Biochemist: The target is a DUF4325 domain-containing protein from Colwelliaceae.

Target sequence: MITYDLKDFSVTPFGRYKTDSPYSAEAFREILILKLNEAIEQEDVVTIILDNVYGLGSSFLEESFGGLVRKGYFTKDQLLSSSPRLLNFETEHDFYLEEIEEYINTART

Starting binder: SLLSEMKKQLILMLRALVEEYRDNGELLAIFEQLLEAVEDADDDDDDDEEDFYEDMMNLIRSILQAAQ

Modelled complex:
Amino acid sequence: MITYDLKDFSVTPFGRYKTDSPYSAEAFREILILKLNEAIEQEDVVTIILDNVYGLGSSFLEESFGGLVRKGYFTKDQLLSSSPRLLNFETEHDFYLEEIEEYINTART
Amino acid sequence: SLLSEMKKQLILMLRALVEEYRDNGELLAIFEQLLEAVEDADDDDDDDEEDFYEDMMNLIRSILQAAQ
């Protein structure tokens, strides 16, 4: 299992684009793509730890995870419908999971 | 404009927070980083810019809540 703690990217990730912040969703997505590709090559899965940062905005979550599909890096089935599931989260906040899965499932390509 | 007023209010708030937390190294560094991001923000009148300021407000609120 490949585990990535979002706090190691930033304790205050925010914004969509690198022009907003060096700790934006666009910047995080580059790391996320590398981890997902590593997991595919290793026949493994990725778990992102969400609860060690101060907060996560909807724009950051949509651009980070919805953007994986919307920008054409992965399909929603690759991310959420694989066995075992490729993209996973560790959080005590169910609404983060609900938002992320909605963003991935409704992403337009 | 609404975005110009949101930006001004955020800058004033962040400057006050930098002063209030000047003796807390972690929070000081965080608020200084956020202040710089708001000061450098593009003033375009579009939906992405409004989301930026709203997300910033929510992030500040979450930080303060964690600081108790």

Structural biologist: All structures and binding effects here are computed predictions, not measurements.

Biochemist: The first round is E49A/M56F on the binder. What happens?

Structural biologist: Predicted affinity decreases, and the starting design remains the template. In its third helix, E49 lies near the target's like-charged D20, and M56 rests against the target's F14. Removing a repulsion ought to help, so the rigid ring replacing methionine may fit poorly. But the mutant cannot be placed reliably on the target, and neither change is tested alone.

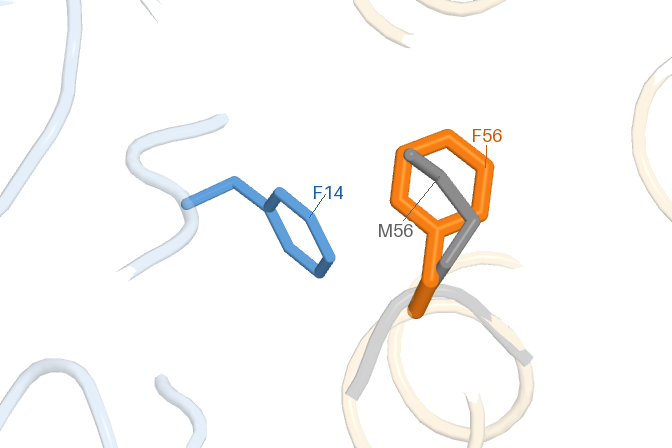
M56F beside the target's F14, with the old side chain gray, the new one orange and target residues blue. Throughout, dashed lines are the polar contacts of just the one model drawn; the text follows the consensus of the predictions, so the two can differ.

Biochemist: What about L64V?

Structural biologist: Predicted affinity rises, and this becomes the template. Neither leucine nor valine at this third-helix position keeps a steady contact with the target. Elsewhere, binder L59 gains a contact with the target's G55. The smaller side chain may let the helix settle differently, though that is only an inference.

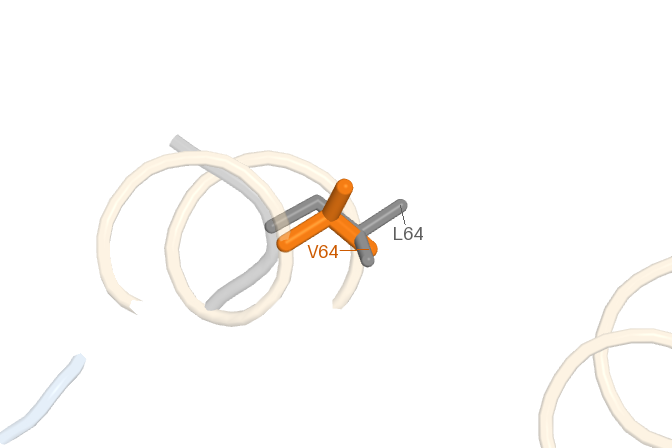
L64V, with no target residue close enough to be drawn.

Biochemist: And F52W/I63T?

Structural biologist: The pair is predicted to diminish binding sharply, so the template stays. Binder F52 lies against the target's F14 and D20, and binder I63 against its T12 and Y54. Tryptophan adds bulk at one site while threonine brings a hydroxyl into the other. Either could spoil the packing, but the modelled complex is too uncertain to say which.

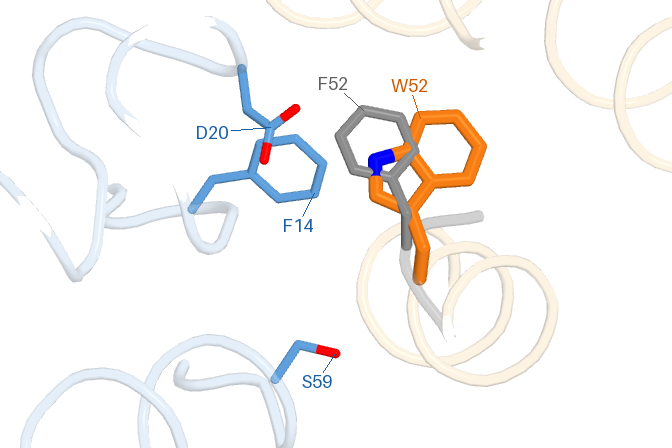
F52W with the target's F14, D20 and S59.

Biochemist: What does A41Y do?

Structural biologist: Predicted affinity increases greatly, and the mutation is carried forward. Alanine, in the loop after the binder's second helix, has no lasting contact with the target, whereas tyrosine reaches its D20. The ring probably covers surface that a methyl group cannot, with a polar tip that suits charged surroundings. The contact between binder L59 and target G55 disappears, so the gain does not need it.

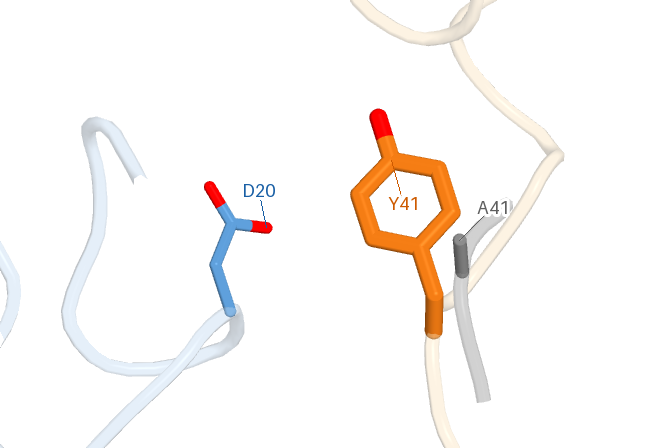
A41Y with the target's D20.

Biochemist: How does E26D/Y41L fare?

Structural biologist: Predicted affinity falls steeply, and the template is unchanged. E26, in the binder's second helix, only grazes the target's Y54, and the shorter aspartate loses steady contact. Leucine at 41 hardly reaches the target's D20. That fits the value of tyrosine there, although both mutations shorten the binder's reach and may share the cost.

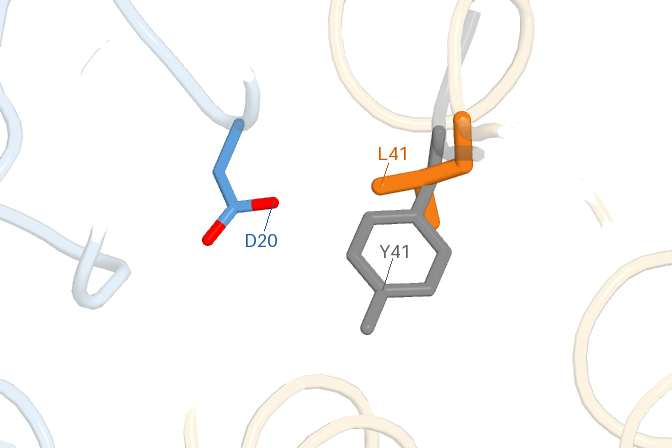
Y41L with the target's D20.

Biochemist: What comes of Q33Y?

Structural biologist: It is predicted to diminish binding, and is dropped. Glutamine in the second helix leans on the target's Y23. Tyrosine keeps that contact, adds P22 and hydrogen-bonds to S21. However, binder L34 and A37 both lose the target's F14. The bulky ring may prop the helix away from F14, trading away nonpolar packing worth more than its new contacts.

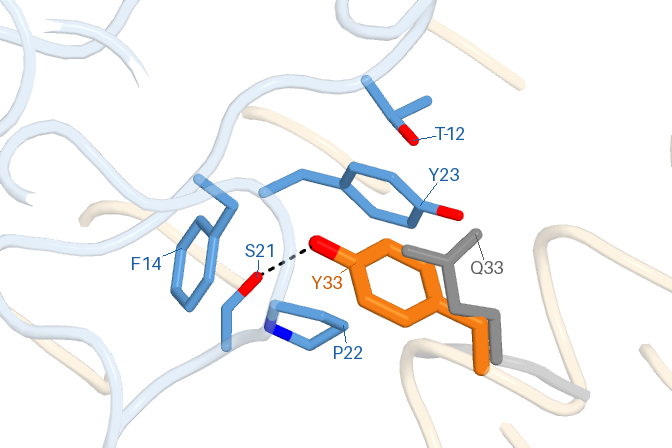
Q33Y with the target's T12, F14, S21, P22 and Y23.

Biochemist: Next is D51S/L59K.

Structural biologist: Predicted affinity drops a long way, so the template stands. Binder D51 only brushes the target's S59, while binder L59 nestles among its T12, F14 and Y54. Lysine would put a charge into that largely nonpolar patch, making it the likelier cause. The mutant has no dependable modelled arrangement to confirm this.

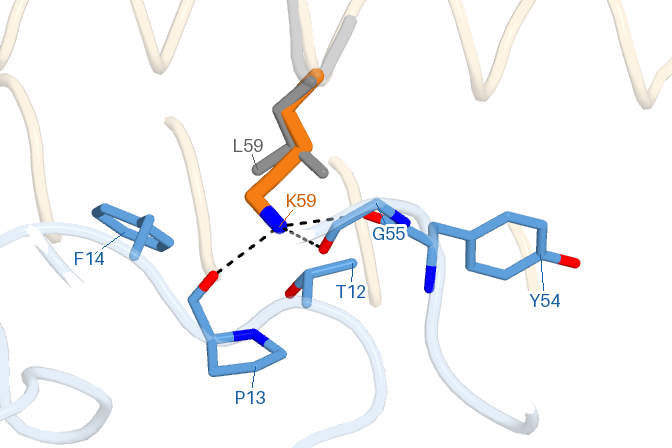
L59K with the target's T12, P13, F14, Y54 and G55.

Biochemist: And I30V/L59K?

Structural biologist: Again predicted affinity decreases sharply, the placement is uncertain, and neither mutation is kept. Binder I30 sits against the target's T12 and Y54, so trimming it to valine could loosen the same patch. Two large losses sharing L59K point toward the lysine, without isolating it.

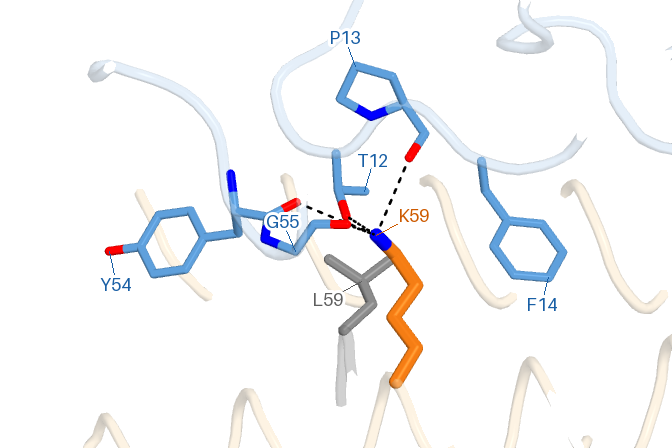
L59K with the target's T12, P13, F14, Y54 and G55.

Biochemist: What is the result for A37I?

Structural biologist: It is predicted to boost binding, and joins the template. Alanine in the second helix touches only the target's F14, while isoleucine also reaches S21 and P22. Binder D55 gains contact with F14 as binder L34 loses it. The larger hydrophobic side chain seems to fill the space between the phenyl and proline rings.

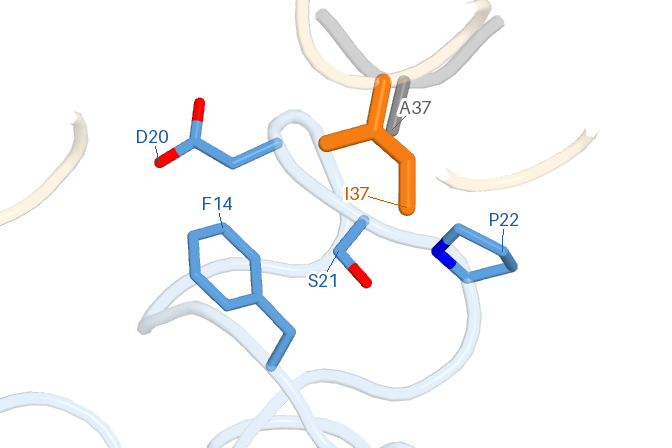
A37I with the target's F14, D20, S21 and P22.

Biochemist: How about Q33S?

Structural biologist: Predicted affinity holds about level, and the template keeps glutamine. Serine scarcely reaches the target's Y23, where glutamine makes full contact, so that interaction apparently contributes little. This position seems to accept shrinking more readily than added bulk.

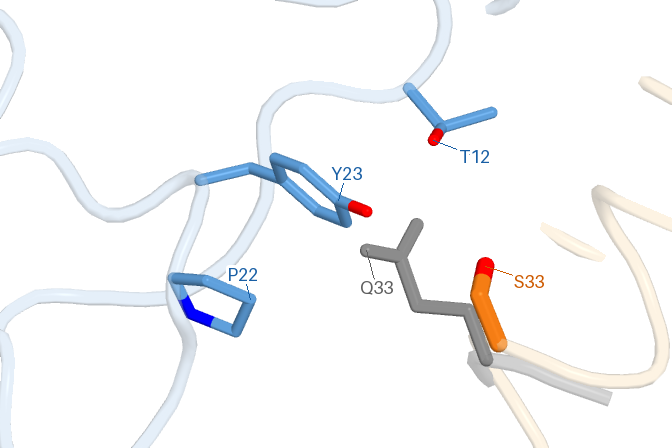
Q33S with the target's T12, P22 and Y23.

Biochemist: What happens with I37R?

Structural biologist: Predicted affinity falls heavily, so isoleucine stays. Arginine still touches the target's S21 and P22 but loses F14. It also forms no salt bridge, despite the target's nearby D20. A long, charged side chain seems a poor substitute for compact nonpolar bulk here.

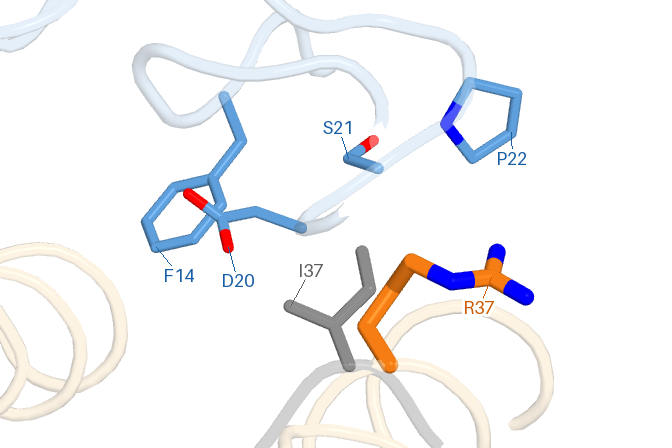
I37R with the target's F14, D20, S21 and P22.

Biochemist: And L59I?

Structural biologist: There is a large decrease in predicted affinity, and leucine is retained. Isoleucine keeps the target's T12 and picks up G55, but loses both F14 and Y54. Binder D55 also leaves F14, and new contacts from binder Q33 and I37 to the target's Y23 do not compensate. Isoleucine branches closer to the backbone, which probably stops it spanning the two rings. Hydrophobicity alone appears insufficient; shape matters too.

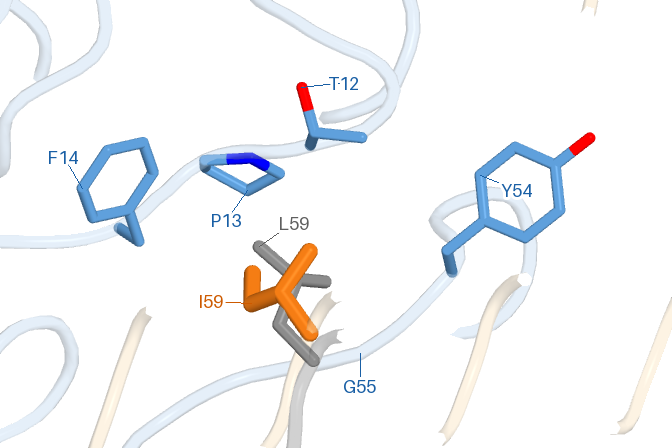
L59I with the target's T12, P13, F14, Y54 and G55.

Biochemist: What does D48H/I63L give?

Structural biologist: Predicted affinity decreases, leaving the template as it is. D48, in the binder's third helix, forms a salt bridge with the target's R16. Histidine replaces that with simple packing against R16 and Y17. Leucine at 63 keeps the target's Y54 and adds T12. Losing the charge pair is a plausible cause, but the two effects cannot be separated.

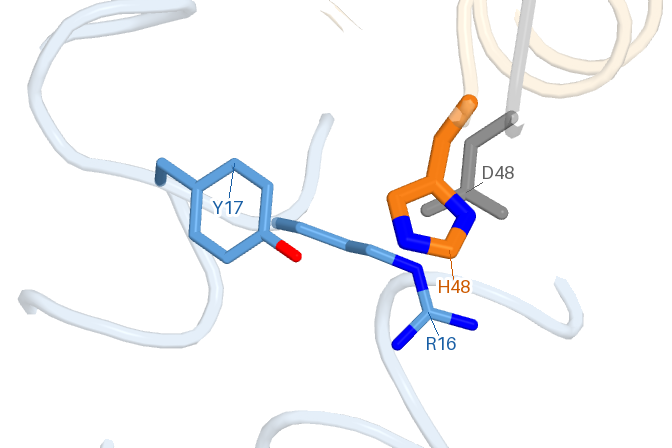
D48H with the target's R16 and Y17.

Biochemist: What about I37K?

Structural biologist: This is predicted to diminish binding severely, and is set aside. Of isoleucine's three target partners, lysine keeps only S21, losing F14 and P22. Together with the arginine result, that suggests a positive side chain is ill suited to the space between these rings.

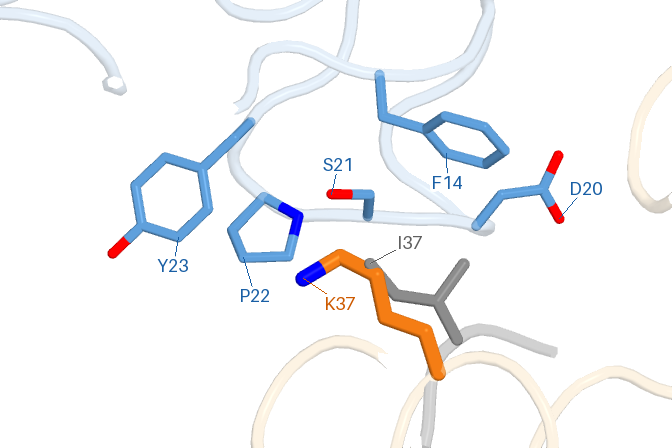
I37K with the target's F14, D20, S21, P22 and Y23.

Biochemist: How does Q33S/D55E turn out?

Structural biologist: Predicted affinity increases, and both mutations enter the template. Aspartate at binder position 55 already touches the target's F14 and hydrogen-bonds to its S59. Glutamate keeps both interactions, packs against that serine and adds a hydrogen bond to its backbone, presumably thanks to the extra methylene. Binder S33 again has little contact with target Y23, and binder I37 slips off F14. Since Q33S alone makes no real difference on the same template, D55E probably supplies the gain.

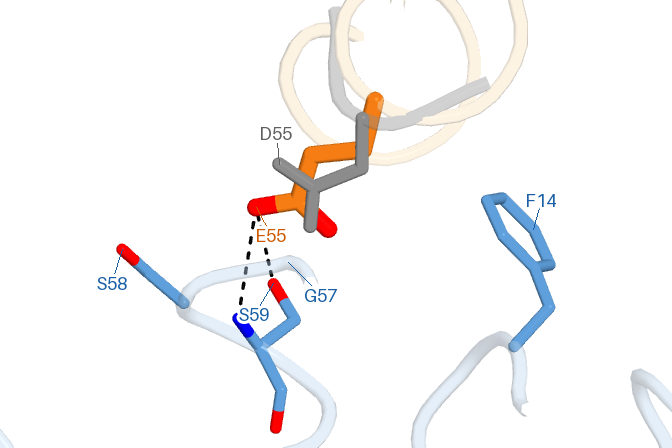
D55E with the target's F14, G57, S58 and S59.

Biochemist: And E49A/I63V?

Structural biologist: Predicted affinity rises, so the pair is adopted. Binder position 49 has no steady target contact before or after, and valine at 63 meets the target's Y54 just as isoleucine does. Elsewhere, binder E26 hydrogen-bonds to Y54 and binder I37 regains F14, while binder D48 loses its salt bridge to R16, which is evidently dispensable here. A small shift of the whole binder could explain this, but neither mutation can be credited alone.

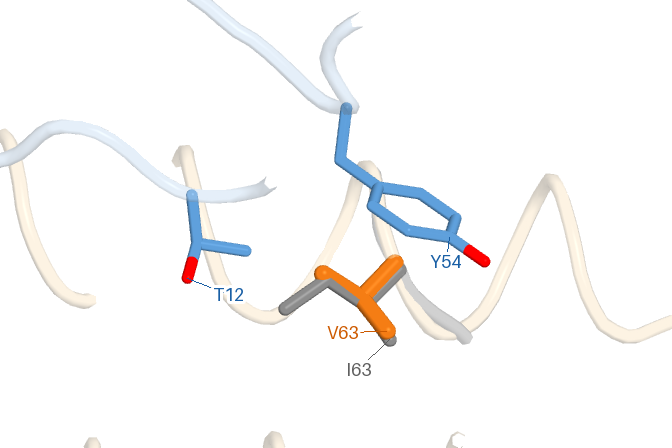
I63V with the target's T12 and Y54.

Biochemist: Which design is best overall?

Structural biologist: That last one, carrying Q33S/A37I/A41Y/E49A/D55E/I63V/L64V. Its predicted affinity is far above the starting design's, and its interface is modelled with confidence.

Final binder: SLLSEMKKQLILMLRALVEEYRDNGELLAIFESLLEIVEDYDDDDDDDAEDFYEEMMNLIRSVVQAAQ

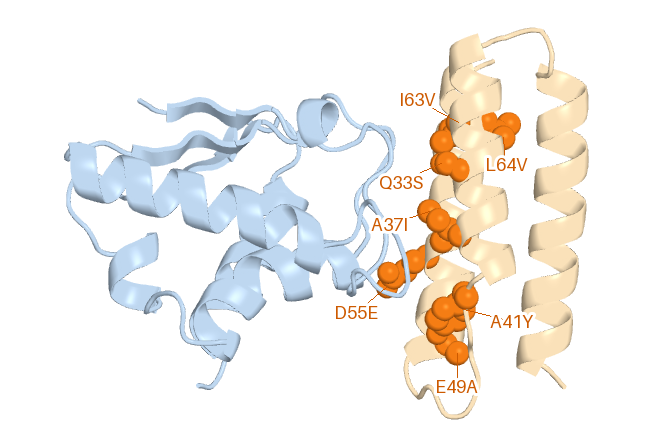
The final complex, with the target pale blue, the binder pale orange and side chains that differ from the start as orange spheres.

Biochemist: So what does this target want from a binder?

Structural biologist: The predictions favor well-fitted nonpolar packing around the target's F14 and Y54. Leucine at binder position 59 spans both rings and T12. Binder F52, M56 and I37 surround F14, with I37 also covering the target's S21 and P22. Binder I30, V63 and A66 gather around Y54, to which binder E26 hydrogen-bonds. At the edges, the predictions favor tyrosine at 41 against the target's D20 and glutamate at 55 reaching its S59. Serine suffices at 33, and valine is preferred to leucine at 64, away from the interface.

They disfavor positive charge at 37, a bulky ring at 33, and isoleucine or probably lysine at 59. Larger rings at 52 and 56, leucine at 41 and threonine at 63 also look risky, although each appears only alongside another mutation.